The target, a PhBC6A51 family helix-turn-helix protein from Paenibacillus: MSRQRKVLEAQLTPQQQRAAQLFVLNEWGELLGAEGKKKTMQELADEIGIARSTLFEWKSQEHFAAYVNYLSERNLDAMRSEAYIQLMRLIRGGANGIPSVKALDLFFRRYGLLTDRTVVEDMRLEIS

The starting binder, a nanobody: QVQLVESGGGLVQAGGSLRLSCTASGRTDDIYVIAWFRQAPGKERDRVSAIYTNVDYTWYHDSVKGRFTISRDNAKNTVYLQMNSLKPEDTAVYYCAASLLLLGRGESSYTYWGQGTQVTVSS

The site combined helices and loops. The target's L22, V24, L25, W28 and L71 offered a hydrophobic surface, accompanied by polar Q21, basic R5, R18 and R74, and a loop carrying acidic E30. Numbering is sequential along each chain and follows no antibody scheme.

All structures and binding effects described here were computed, and none was measured. Each step mutated the incumbent, the best design so far, and its mutations were carried forward only if the variant outperformed it.

Step 1 was V55N, in CDR2, where the valine lay against the target's R18, Q21 and L22. Predicted affinity fell steeply. The variant could not be placed reliably, so its contacts were unknown, but a polar amide was probably a poor substitute for a hydrophobic side chain beside L22.

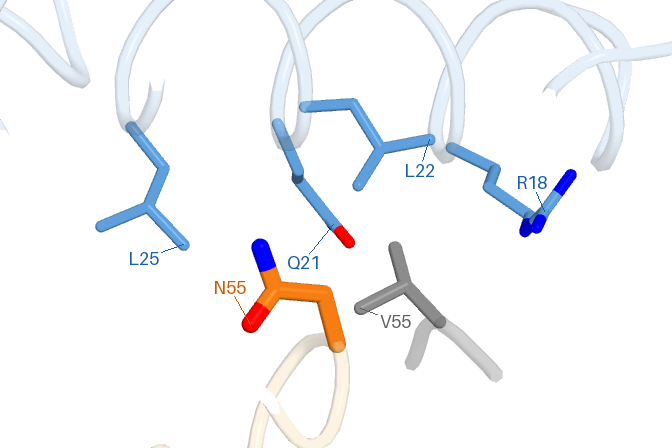
V55N beside target R18, Q21, L22 and L25, with the old side chain in gray, the new one in orange and target residues in blue. In every panel, a dashed line is a polar contact in that particular model; the text follows the consensus of the predictions, so the two can differ.

Step 2 made S109T at a CDR3 serine with no persistent target contact. Predicted affinity was essentially unchanged. Threonine made no lasting contact either, and the loss of hydrogen bonds from binder L100 and R105 to target R74 and G29 carried no evident cost.

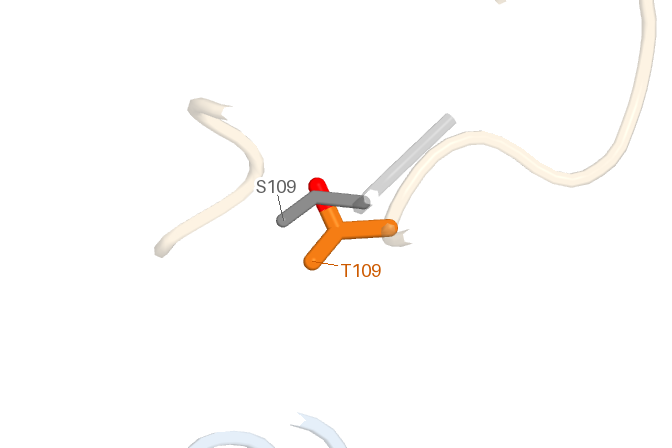
S109T, with no target residue near enough to be drawn.

In step 3, N54A replaced a CDR2 asparagine that hydrogen-bonded to target R5 and rested on Q21. The variant underperformed in silico. Alanine only grazed the target's R18 and Q21, suggesting that the amide's reach and hydrogen bonding had been useful.

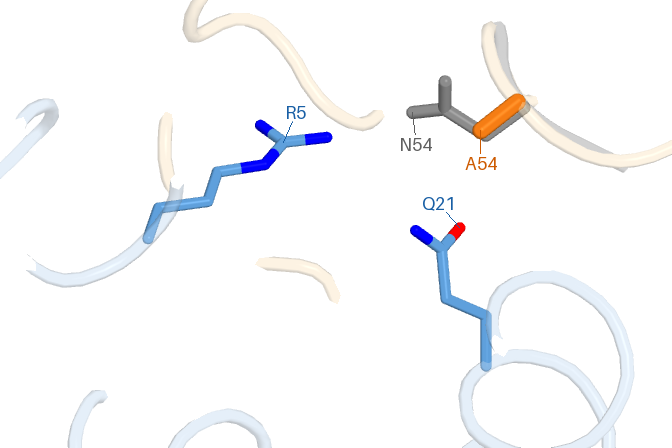
N54A with target R5 and Q21.

Step 4, Y32F, removed the hydroxyl from a CDR1 tyrosine that hydrogen-bonded to target R5 and lay against R5, Q21 and L71. Predicted affinity rose, and this became the incumbent. Phenylalanine kept the same packing partners without the hydrogen bond, while binder Y52 and R105 lost bonds to target E30 and G29. The contacts did not explain the gain, though a partly buried hydroxyl may have cost more to strip of water than its bond repaid.

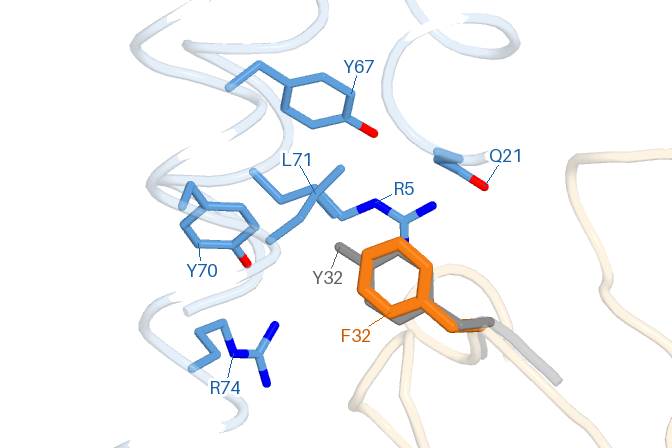
Y32F among target R5, Q21, Y67, Y70, L71 and R74.

Step 5 combined F32W/L102Y. The phenylalanine touched target R5, Q21 and L71, and the CDR3 leucine sat against Q21, V24, L25 and L71. The pair underperformed the incumbent in silico. Tyrosine kept the leucine's partners and added a hydrogen bond to the backbone of Q21, but tryptophan and binder N54 lost their packing against that residue. Either larger side chain could have caused crowding, and this step could not separate them.

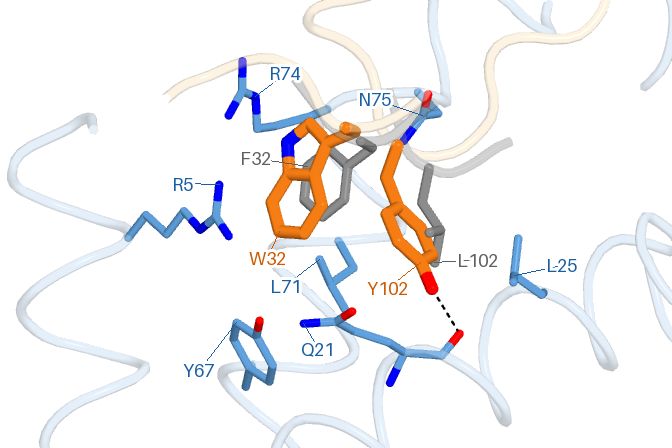
F32W/L102Y with target R5, Q21, L25, Y67, L71, R74 and N75.

Step 6 tried N54Y at the asparagine that bonded to target R5 and touched Q21. Predicted affinity fell. Tyrosine still met Q21 but hydrogen-bonded to target Q17 instead of R5, so a bulky ring apparently could not stand in for the amide.

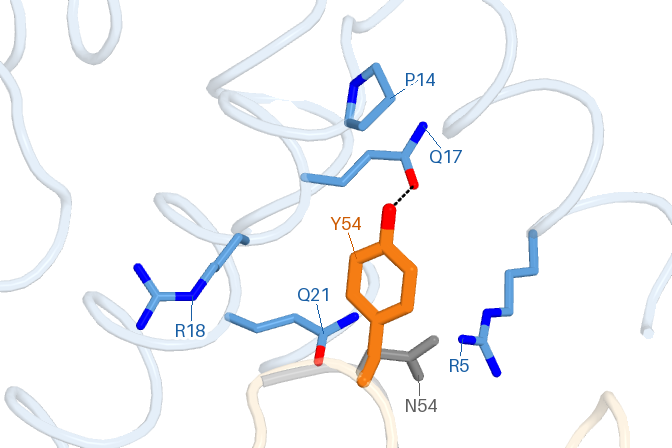
N54Y near target R5, P14, Q17, R18 and Q21.

In step 7, L101Q changed a CDR3 leucine that leaned on target R74 and N75. The variant ran level with the incumbent in silico. Glutamine kept those neighbours and reached A78, while contacts elsewhere came and went. The position seemed not to require a hydrophobic side chain.

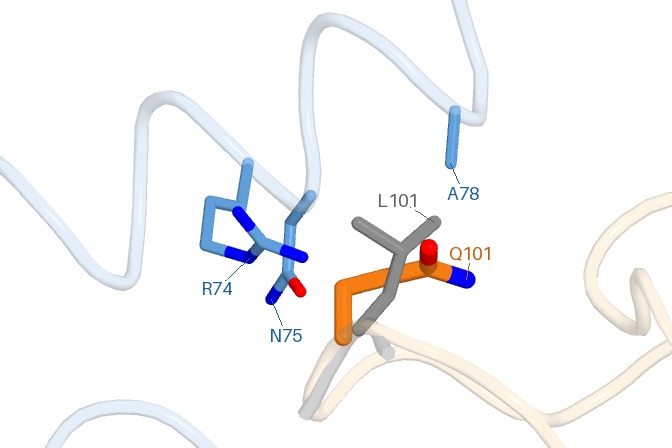
L101Q against target R74, N75 and A78.

Step 8 was D29A/L101F. The CDR1 aspartate only brushed target R5 and K6, and the leucine lay on R74 and N75. Predicted affinity held steady. Alanine remained marginal and phenylalanine kept the leucine's partners, although binder N54 and L100 lost hydrogen bonds to the target. Both mutations may have been neutral, or their effects may have cancelled.

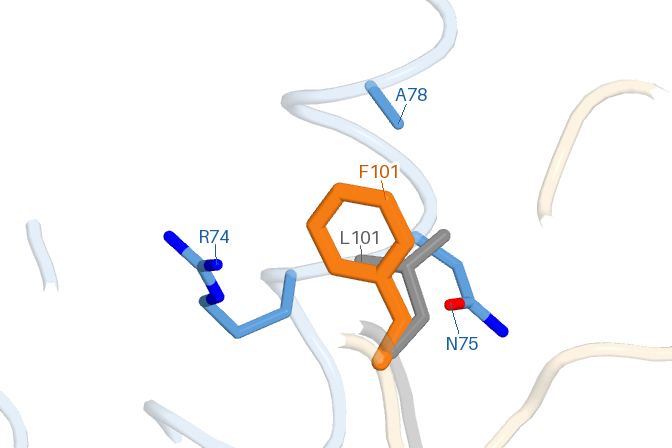
L101F with target R74, N75 and A78.

Step 9 made F32W alone, enlarging the ring that sat against target R5, Q21 and L71. Predicted affinity fell. Tryptophan reached the same residues, but binder D30 lost its backbone hydrogen bond to R5 and binder N54 its packing against Q21, as in step 5. The larger ring probably displaced its neighbours. It could also have accounted for that earlier loss, leaving the effect of L102Y unresolved.

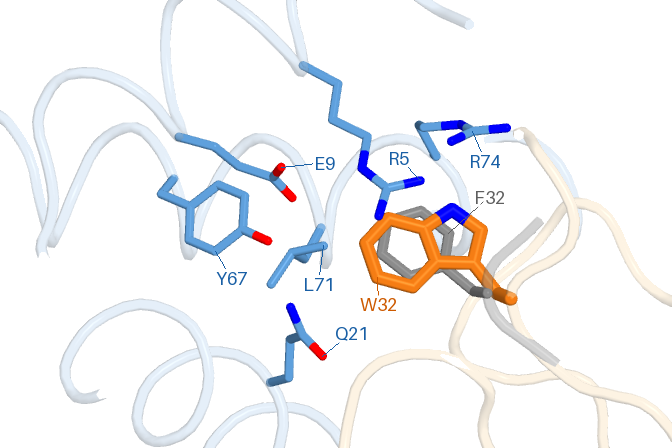
F32W among target R5, E9, Q21, Y67, L71 and R74.

In step 10, R105S removed a CDR3 arginine that lay against target E30 and formed a salt bridge with it. Predicted affinity hardly moved. Serine made no stable contact, so the bridge seemed to contribute little overall, as is common when water competes for the charges.

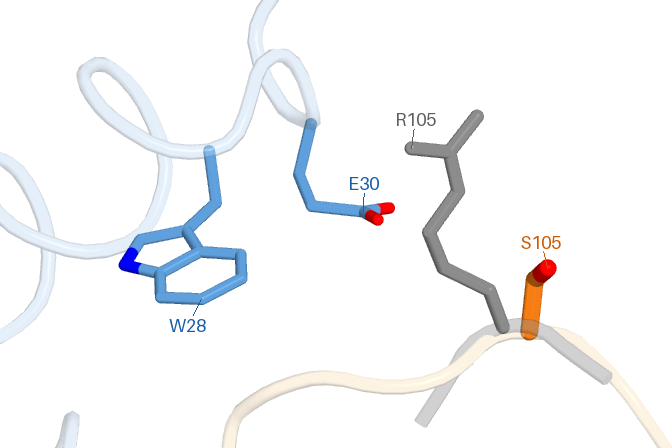
R105S near target W28 and E30.

Step 11, Y57K, replaced a CDR2 tyrosine that touched target E30 and L31 and hydrogen-bonded to the E30 backbone. The variant outperformed in silico and became the incumbent, now carrying Y32F/Y57K. Lysine lay along target L22 and L31 and formed a salt bridge with E47. Binder Y52 and W59 also gained contact with L31, and binder V55 a backbone hydrogen bond to target R18. A long aliphatic chain ending in a positive charge plausibly suited leucines bordered by an acid, despite the like charge of R18 nearby.

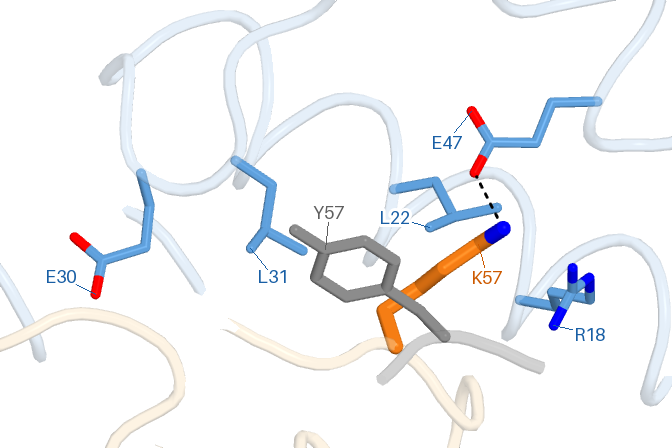
Y57K with target R18, L22, E30, L31 and E47.

Step 12 paired N54Q/S109T. In this incumbent the asparagine rested on target Q21, and the serine skimmed A78. The result was a tie in silico. Glutamine hydrogen-bonded to target R5, Q17 and Q21, while threonine had no lasting partner. A longer amide appeared acceptable, but its extra bonds brought no net predicted benefit.

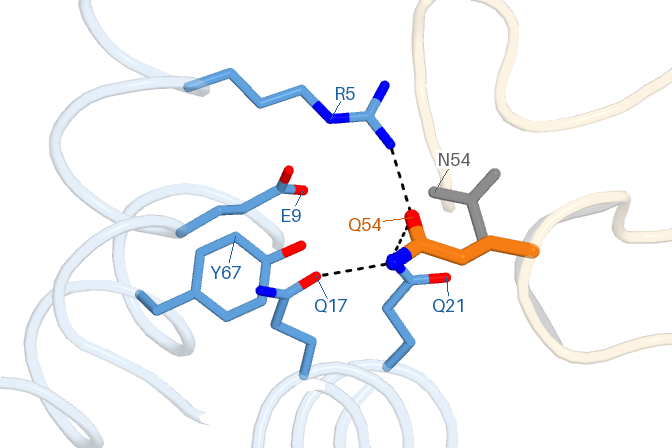
N54Q among target R5, E9, Q17, Q21 and Y67.

Step 13 made S109D at the same serine beside target A78. Predicted affinity fell. Aspartate found no steady partner, and binder Y52 and W59 lost contact with target L31. Since neutral threonine had been tolerated, the charge was a plausible cause, perhaps through repulsion from the target's nearby E82.

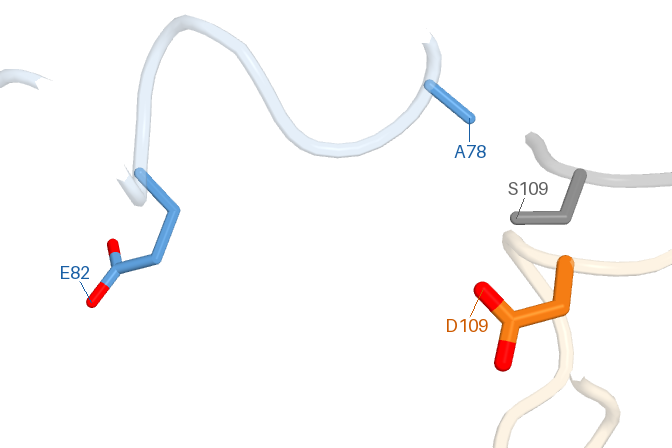
S109D near target A78 and E82.

Step 14 combined I31P/L101F. The CDR1 isoleucine scarcely reached target R5, and the leucine now lay on R74 and A78. Predicted affinity rose, and both mutations joined the incumbent. Proline still only grazed R5, while phenylalanine rested on R74 and N75. Binder F32 gained target Y70, and binder L103 exchanged N75 for S72 and R74. Proline may have stiffened CDR1, and an aromatic ring can lie favourably against arginine. Neither could be credited alone, since L101F had otherwise appeared only with D29A, on an earlier incumbent.

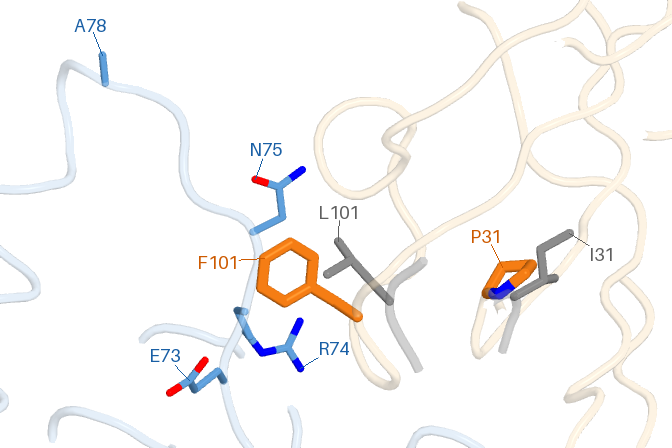
I31P/L101F with target E73, R74, N75 and A78.

In step 15, G104K put a side chain on a CDR3 glycine that made a backbone hydrogen bond to target E30. The variant underperformed by a wide margin in silico, and no dependable binding geometry emerged. Despite the nearby acid, the loop probably needed glycine's small size or backbone freedom.

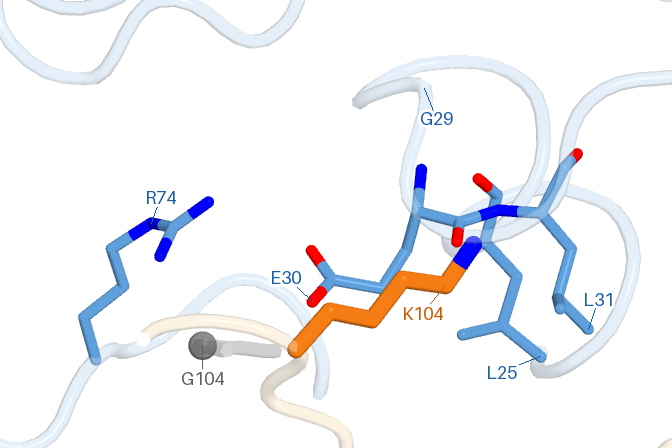
G104K laid onto the incumbent's pose, with target L25, G29, E30, L31 and R74.

Step 16 was F32K, at the ring lodged against target R5, Q21, Y70 and L71. Predicted affinity fell sharply. The modelled complex was too uncertain to interpret, but lysine presumably gave up aromatic packing and brought a positive charge close to R5.

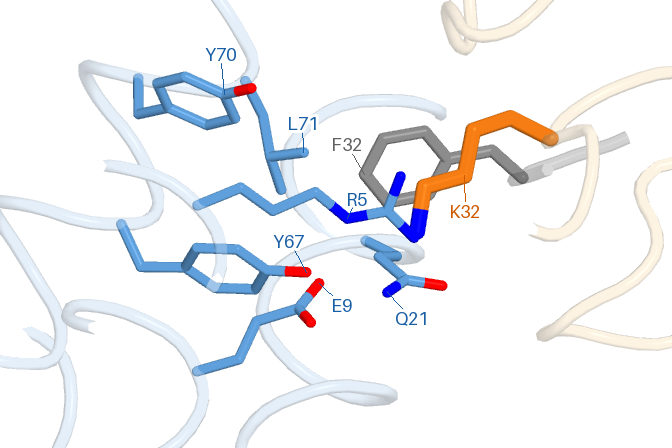
F32K among target R5, E9, Q21, Y67, Y70 and L71.

Step 17, D30W, replaced a CDR1 aspartate that touched target M1 and made a backbone hydrogen bond to R5. A large fall in predicted affinity followed. The backbone bond survived, but the nanobody shifted. Despite some new contacts, binder F32 lost target Y70, binder N54 its bond to R5, and binder W59 its hold on L31. Added bulk, or the loss of negative charge near R5, may have unseated it.

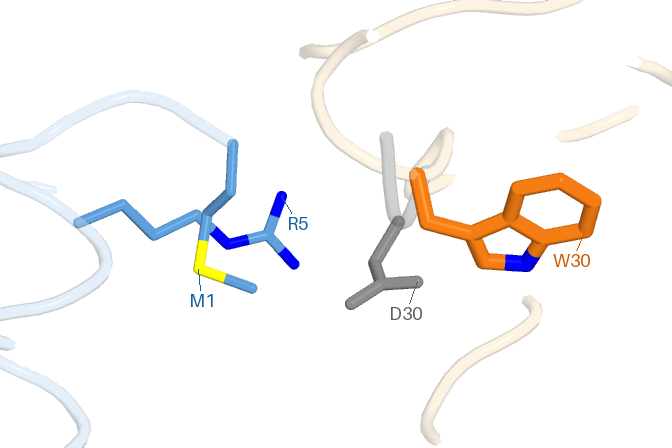
D30W with target M1 and R5.

Step 18 made T28K at a CDR1 threonine in glancing contact with target M1. Predicted affinity stayed about the same. Lysine made no persistent contact, consistent with a peripheral position, and binder N54 lost its bond to target R5 without evident penalty.

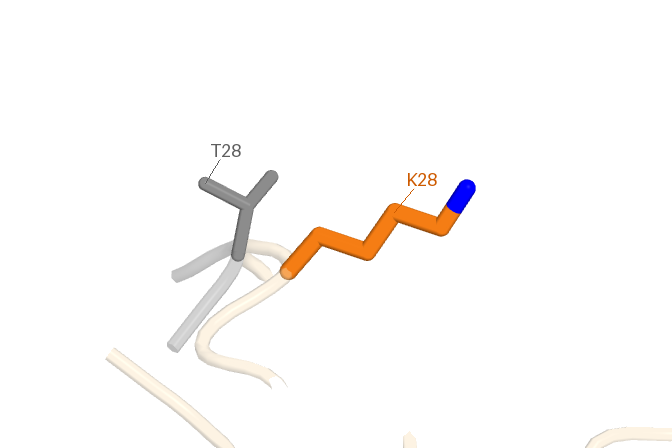
T28K, with no target residue within drawing range.

The best design overall carried I31P/Y32F/Y57K/L101F. It far outperformed the starting nanobody in silico, and its interface was predicted with confidence.

Its sequence: QVQLVESGGGLVQAGGSLRLSCTASGRTDDPFVIAWFRQAPGKERDRVSAIYTNVDKTWYHDSVKGRFTISRDNAKNTVYLQMNSLKPEDTAVYYCAASLFLLGRGESSYTYWGQGTQVTVSS

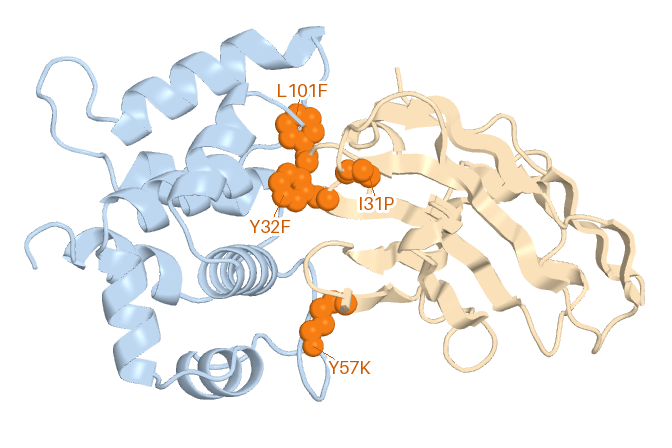
The whole final complex, with the target in pale blue, the binder in pale orange and the side chains changed from the start as orange spheres.

The predictions favoured a binder that covered the target's hydrophobic helical surface with F32, V55, L102 and L103, although the last two were never mutated alone. Binder position 32 did best with phenylalanine, ahead of tyrosine and tryptophan and far ahead of lysine. Position 55 preferred hydrophobic valine to asparagine, position 54 suited an amide, and position 57 favoured a lysine reaching across target L22 and L31 to E47. Binder P31 and F101 were favoured as a pair, while positions 28 and 105 tolerated the changes tried. The things to avoid were a large side chain in place of binder G104, tryptophan in place of D30, and negative charge at position 109. Throughout, side chains that fitted without disturbing their neighbours seemed to matter more to predicted affinity than extra hydrogen bonds.